The target is small ribosomal subunit protein bS16 from Candidatus Gottesmanbacteria.

Target sequence: MSAKIKLHRLGRKKREFFRIVVADEATAVGGKVVANLGYYDPLTKPPKIEINKEELKKWLSHGVQPTDAVRKLLKI

Starting antibody Fv, with heavy chain (HC) and light chain (LC) each numbered sequentially: VH: QVQLQQSGPRLVRPSQTLSLTCAISGDSIDSDYALWSWIRQSPSRGLEWLGRTLDPEKGTNEYAVSVKSRITVNPDTSRNQFTLQLNSVTPEDTALYYCARYSLPKFVFVAAYWGQGTLVTVSS VL: QSALTQPASVSGSPGQSITISCTGTSSEIGGGNFVTWYQQHPDKAPKVLLYYVSNRLSGVSSRFSGSKSGNTASLTISGLQAEDQADYHCSSLTSNDEYVFGGGTKLTVL

In silico complex, binder last:
């Protein structure tokens, strides 16, 4: 499986909002995801991150790798 | 500094339950991106991962297939510790037992912190 | 059960380079990059040297390097020093989400 923990943009232009998901690296936005881990709202002050920590730990412990964006966002 | 302090009996009779405790200091068992684990070491088998906790509050655990039917890891968030119980032991379970914290230095878990080790002998 | 194969022992003289191999299956090593190397001195718990095949943990000397080719991972220690005399263990995350270890390699510095 070439799945990654990645950001899927859901918002409109200038109103970005992201899901944090496990999906195949090649999956386009709107494609099938393996799991939904939470969301990132960069426009709140402070920026809001909600994450299912136990599911994140599970996927990381099983070797699913975050993209650089997710890694920086979650500081992992 | 994270430290793991082990305790428990060093001699267990065959067919009984091996029970060890790992007390955590310098960190919380609820710490983000930590997996609290048990590993054992013997001359014949080397290092052998036994299992880990994923969610201390819900008690969600994952165990090695080789011991899955006999093992329980019990987190205790109020005491900041976790235990190993291995049922129905035989002399082949004789080993140096370690607790460990798997940590995420960047993007993969590694066993970065280990207890001092407890040599458990199983014999009559 | 030791799922990964390492040589039982290796030796080298101070200043030389040595390589320790770690061989498994595609489900253990070949299919992923989750190889970790641990150093263990006598009567001490293991310490992480390298993870994800080749990444050094903070504070680990650049004399330690790692690589992987097919189902074999390698730890190379250059410029051997007396304190490098220890046991070395490889570990990997399998496709079944279990950690497995090699049988360990005793390094003697002559």

All structures and binding outcomes here are predictions drawn from modelled interfaces, not measurements.

## Trial 1: HC D55 and K106

With HC D55H/K106Y, the complex is predicted to be looser than with the starting design, which remains the baseline. Aromatic rings replace an acid in CDR-H2 and a base in CDR-H3. Neither design can be placed reliably on the target, so no contacts explain the decline.

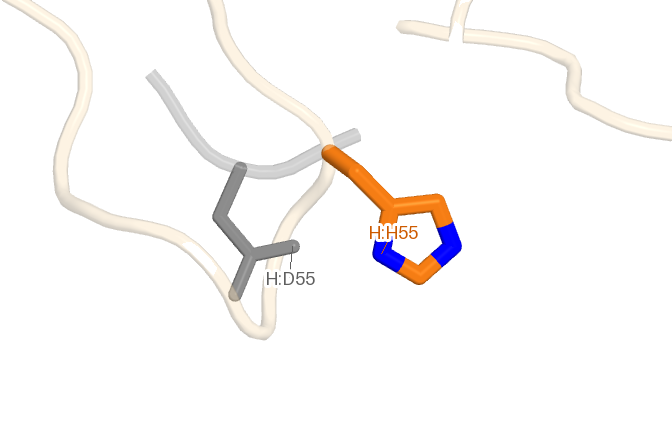
HC D55H is shown with the old side chain in gray and the new in orange, while target residues, blue elsewhere, are too distant to appear. Each close-up shows one of several predicted models, with close polar atoms joined by dashes; the text goes by what most predictions agree on, which may be fewer bonds.

## Trial 2: HC A34, K106 and F109

Compared with the baseline, HC A34Q/K106E/F109H produces looser predicted binding and is set aside. The substitutions enlarge a small CDR-H1 residue, reverse a CDR-H3 charge and make a nearby ring more polar. The binding geometry stays uncertain, and their effects cannot be separated.

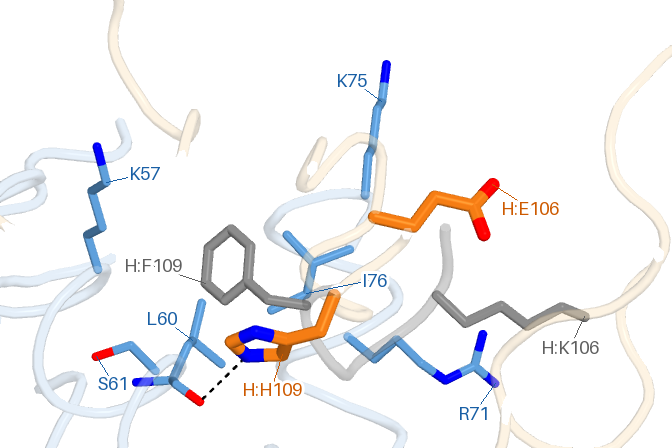
HC K106E/F109H is shown with target K57, L60, S61, R71, K75 and I76.

## Trial 3: HC D30 and K106, LC D97

Carrying HC D30N/K106N and LC D97K, the binder is expected to outbind the baseline, and it takes over that role. A defined interface now appears, in which LC K97 of CDR-L3 lies against target H62 and hydrogen-bonds to its backbone. HC N106 only grazes target Q65, and HC N30 makes no lasting contact. The lysine is a plausible contributor, since it can donate a hydrogen bond to a backbone carbonyl where aspartate cannot, but it is not tested alone.

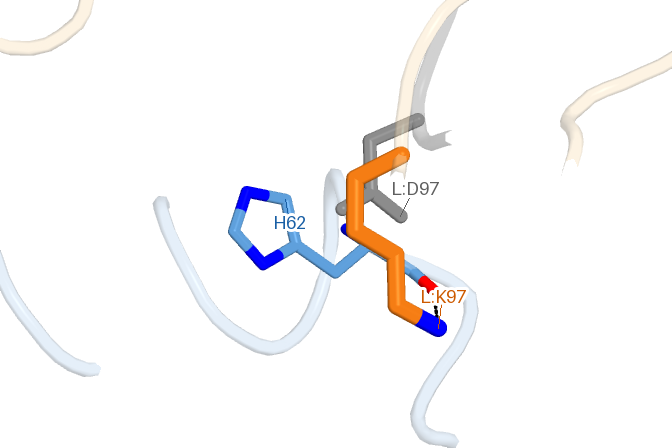
LC D97K is shown beside target H62.

## Trial 4: HC F109 and LC K97

The complex bearing HC F109L and LC K97D is predicted to be far looser than that of the baseline, which stands. Beforehand, HC F109 rests on target L60 and S61 while LC K97 engages target H62; afterwards, the model finds no dependable arrangement. Loss of the broad ring, of the lysine's hydrogen bond, or of both may be responsible.

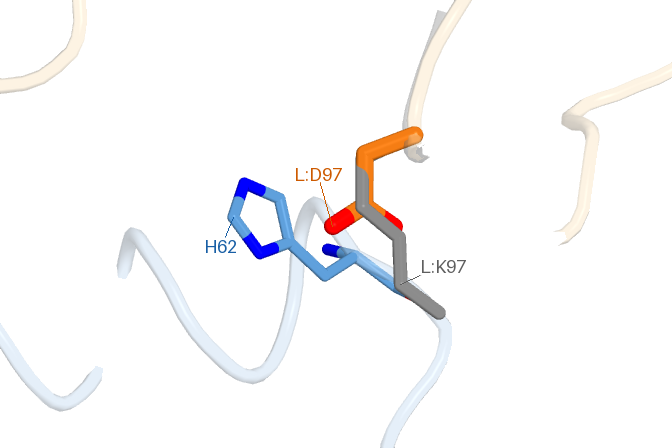
LC K97D is overlaid on the baseline pose near target H62.

## Trial 5: HC R52

Relative to the baseline, HC R52S gives weaker predicted binding and is dropped. This CDR-H2 arginine only brushes target S61 and H62, yet with serine the binder's placement becomes uncertain. Such marginal contacts do not explain the result, though the arginine may contribute charge or support neighbouring loops.

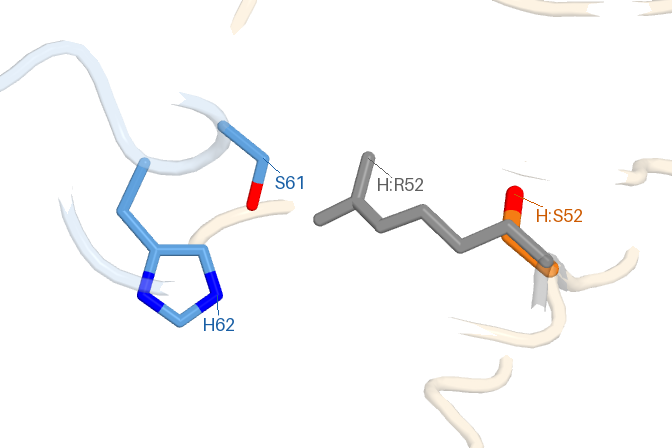
HC R52S appears with target S61 and H62.

## Trial 6: HC A34

With HC A34G, the binder is expected to outperform the baseline, and the substitution is carried forward. Both residues hydrogen-bond to target K57 through their backbone, so the contact changes lie elsewhere. HC F107 leaves target R71 and gains target K57 and L60, while HC Y33 loses target I76 and HC T60 loses a hydrogen bond to target E54. Removing the methyl group may let the loops settle differently against the target helix.

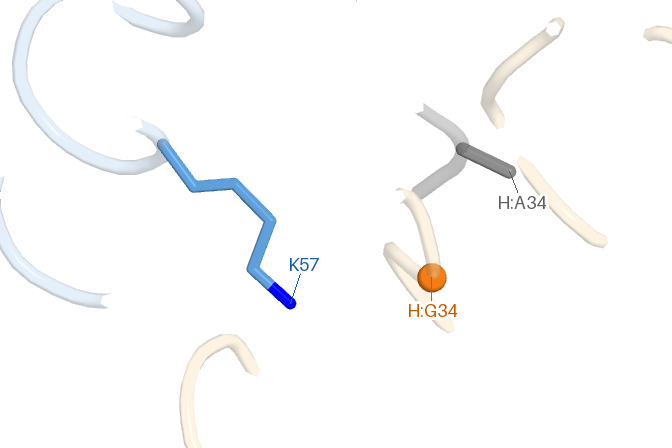
HC A34G is shown next to target K57.

## Trial 7: HC L35 and R52

The modelled complex with HC L35D/R52T is far looser than with the baseline, and neither substitution is kept. HC L35 had packed against target K57, and HC R52 had formed a hydrogen bond to target S61; the variant has no reliable placement. Aspartate might seem a natural partner for lysine, but it offers little to the hydrocarbon part of that side chain. Losing the arginine, already unfavourable in trial 5, may add to the cost.

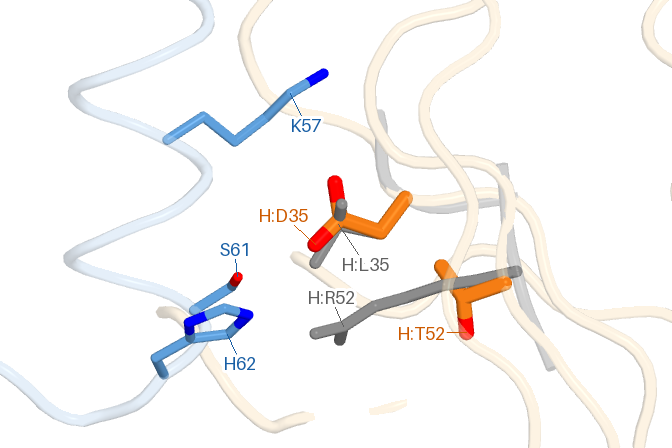
HC L35D/R52T is overlaid on the baseline pose with target K57, S61 and H62.

## Trial 8: HC L35 and F107

Against the baseline, HC L35I/F107Y produces tighter predicted binding, and both substitutions are adopted. HC I35 meets target K57 as the leucine did, and HC Y107 covers the same target residues as the phenylalanine: L56, K57, L60 and I76. The unchanged partners leave the gain unexplained, although a subtle improvement in fit is possible.

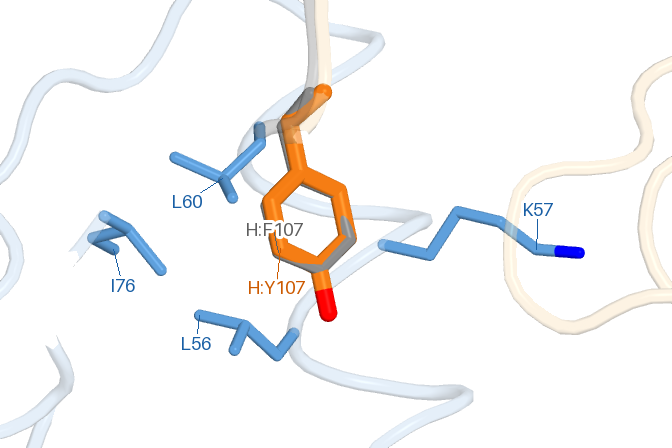
HC F107Y is shown among target L56, K57, L60 and I76.

## Trial 9: LC F34 and L93

With LC F34I/L93F included, the binder is expected to fall far short of the baseline, which is retained. In the baseline, LC F34 of CDR-L1 lies on target G63 and LC L93 of CDR-L3 on target H62. The variant cannot be positioned with confidence. Both sites remain hydrophobic, which suggests that shape matters where the target helix gives way to a loop.

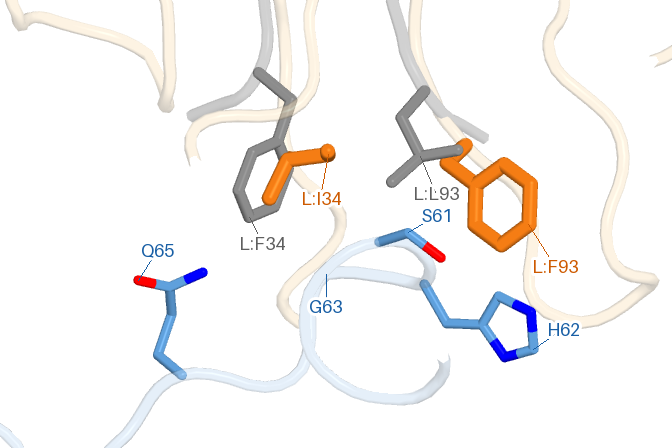
LC F34I/L93F appears with target S61, H62, G63 and Q65.

## Trial 10: LC L93

The complex with LC L93F alone is predicted to be far looser than with the baseline, so leucine stays. Phenylalanine still touches target H62, and no lost contact accounts for the drop. The larger, rigid ring may fit poorly in a space that accommodates leucine, which could also explain much of trial 9.

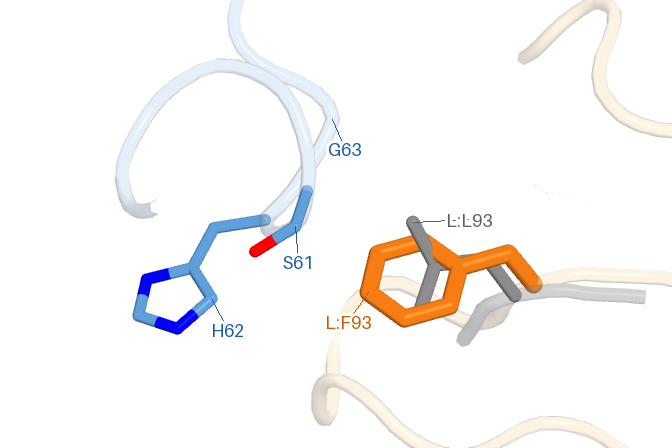
LC L93F is shown with target S61, H62 and G63.

## Trial 11: HC G34 and Y107

Compared with the baseline, HC G34A/Y107F yields tighter predicted binding and becomes the new baseline. HC A34 keeps the backbone hydrogen bond to target K57. The ring at HC 107 leaves target L56 and K57, retains L60 and I76, and adds P66, R71 and L74, while its backbone bonds to target Q65. This largely nonpolar setting plausibly suits a ring without a hydroxyl. HC D32 and Y33 also gain target K53, and HC Y33 reaches target L56, although HC R52 loses its bond to target S61.

Both substitutions undo changes accepted earlier, suggesting that their value depends on the surrounding residues. The design now differs from that of trial 3 only by HC L35I, so isoleucine is favoured over leucine in this background.

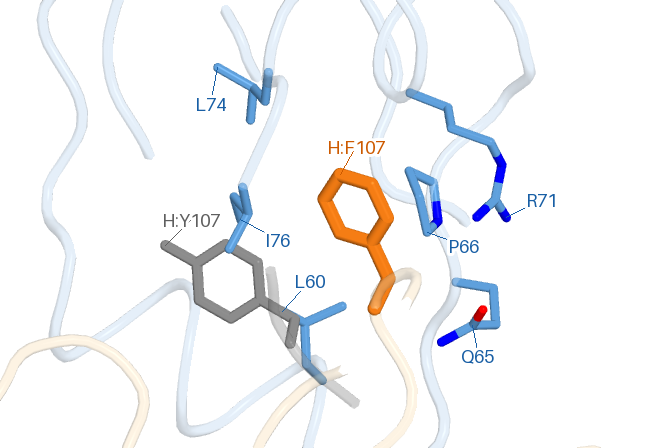
HC Y107F is shown in the new pose with target L60, Q65, P66, R71, L74 and I76.

## Trial 12: LC F34 and L93

A binder carrying LC F34N/L93F is expected to underperform the baseline by a wide margin and is not kept. LC F34 had covered target G63 and Q65, whereas asparagine finds no stable partner. LC F93 remains against target H62, but that histidine loses its packing with HC E62 and its backbone bond to LC K97. The disturbance thus seems to spread beyond the substituted positions.

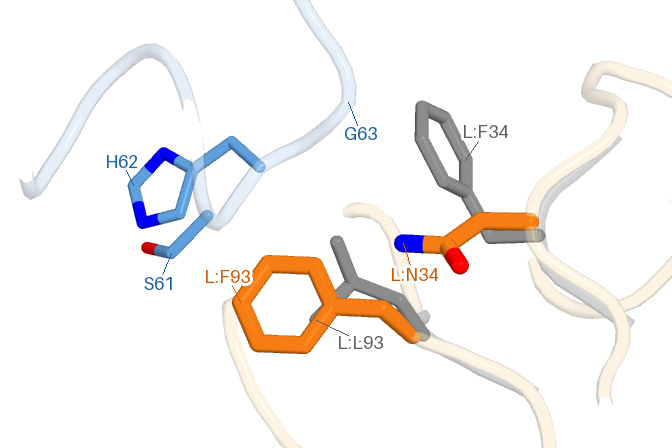
LC F34N/L93F is shown in the variant's pose with target S61, H62 and G63.

## Trial 13: HC F107 and LC K97

With HC F107Y and LC K97D, the computed complex is far looser than that of the baseline, which holds. The substitutions add a hydroxyl to the ring seated among target L60, P66 and L74 and remove the amine bonded to target H62. No trustworthy pose remains. Because tyrosine was tolerated in trial 8 and LC K97D also accompanied the large loss in trial 4, the aspartate is the likelier, though unproven, cause.

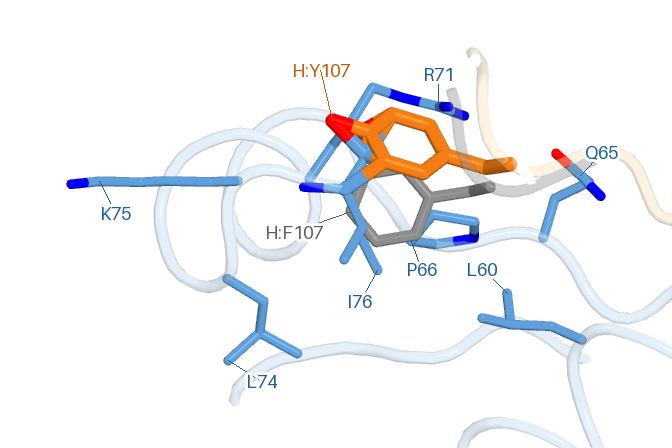
HC F107Y appears with target L60, Q65, P66, R71, L74, K75 and I76.

## Trial 14: HC V108 and F109

Relative to the baseline, HC V108R/F109Y produces much weaker predicted binding and is discarded. HC V108 had only skimmed target Q65, while HC F109 lay across target K57, L60 and S61. The variant's geometry is unresolved. A bulky charge could disturb CDR-H3, or the added hydroxyl could sit poorly against the helix.

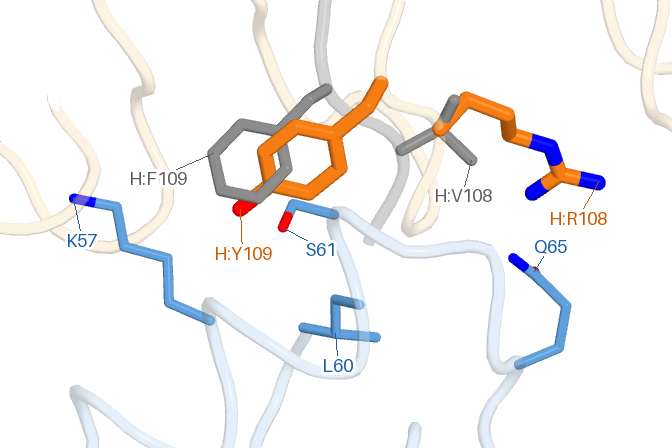
HC V108R/F109Y is shown with target K57, L60, S61 and Q65.

## Trial 15: HC D55 and LC L93

With HC D55Y and LC L93K, the binder is expected to trail far behind the baseline, which is unchanged. HC D55 had sat against the like-charged target E54, so removing the acid might appear helpful, yet the variant adopts no clear binding mode. Any relief may be outweighed by the bulk of tyrosine or by placing a charge where LC L93 met target H62.

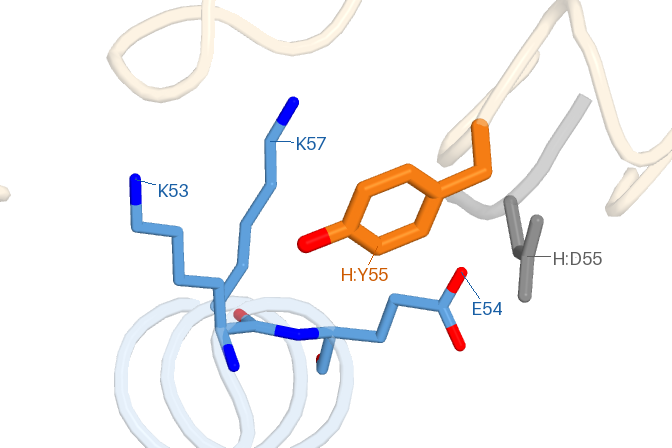
HC D55Y is shown near target K53, E54 and K57.

## Trial 16: LC F34

The complex bearing only LC F34N is predicted to be far looser than with the baseline, so phenylalanine is retained. Packing over target G63 and Q65 shrinks to a glancing contact with G63. The heavy chain responds too: HC Y33 loses target K53, L56 and I76, while HC S31 gains a backbone bond to target K57 and HC K58 meets target E54. The light-chain ring may therefore help orient the whole Fv.

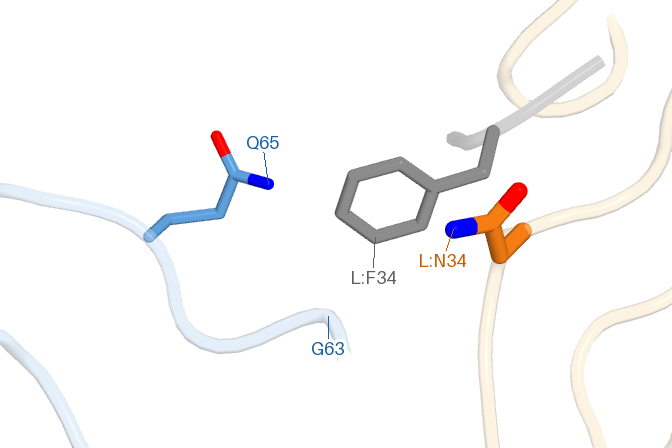
LC F34N appears beside target G63 and Q65.

## Trial 17: LC F34 and K97

Compared with the baseline, LC F34Y/K97S gives far looser predicted binding and is not adopted. Tyrosine preserves the packing on target G63 and Q65 and adds a hydrogen bond to the G63 backbone. Serine still touches target H62 but lacks the lysine's bond to its backbone. HC Y33, D55 and L104 also lose their packing on target K53, E54 and L60, respectively. Shortening the lysine may cost more than the new bond returns, although the tyrosine could itself contribute to the shift.

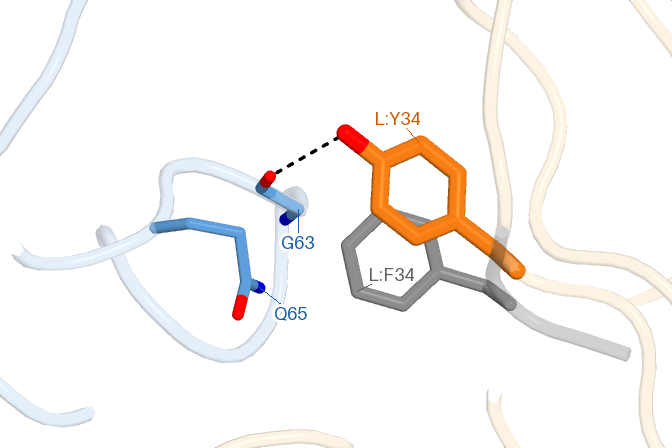
LC F34Y is shown with target G63 and Q65.

## The preferred design and the target's requirements

The best design is that of trial 11, which carries HC D30N/L35I/K106N and LC D97K and is predicted to bind far better than the start.

Final sequence: VH: QVQLQQSGPRLVRPSQTLSLTCAISGDSINSDYAIWSWIRQSPSRGLEWLGRTLDPEKGTNEYAVSVKSRITVNPDTSRNQFTLQLNSVTPEDTALYYCARYSLPNFVFVAAYWGQGTLVTVSS VL: QSALTQPASVSGSPGQSITISCTGTSSEIGGGNFVTWYQQHPDKAPKVLLYYVSNRLSGVSSRFSGSKSGNTASLTISGLQAEDQADYHCSSLTSNKEYVFGGGTKLTVL

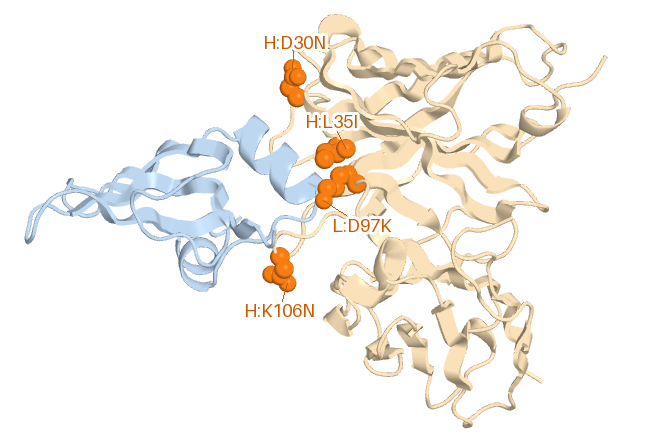
The final complex is shown with the target in pale blue, the binder in pale orange and the side chains that differ from the start as orange spheres.

The predictions favour a hydrophobic CDR-H3 gathered around target L60. HC F107 occupies the patch extending to target P66, R71, L74 and I76, supported by HC L104 and F109, and the backbone of HC N106 bonds to target R71. Along the helix, target K57 is held by backbone hydrogen bonds from HC A34 and L54 and by a nonpolar side chain at HC 35, preferably isoleucine. HC D32 forms a salt bridge with target K53, and HC Y33 packs alongside.

At the end of the helix, the models prefer an aromatic ring at LC 34 over target G63 and Q65, leucine at LC 93 against target H62, and a long hydrogen-bond donor, lysine, at LC 97 to reach that histidine's backbone. Framework residue HC E62 engages the same histidine.

Single substitutions argue against phenylalanine at LC 93, asparagine at LC 34 and serine at HC 52. Combined substitutions suggest, less firmly, avoiding an acidic or short residue at LC 97, charge at HC 35, HC 108 or LC 93, and replacement of HC F109.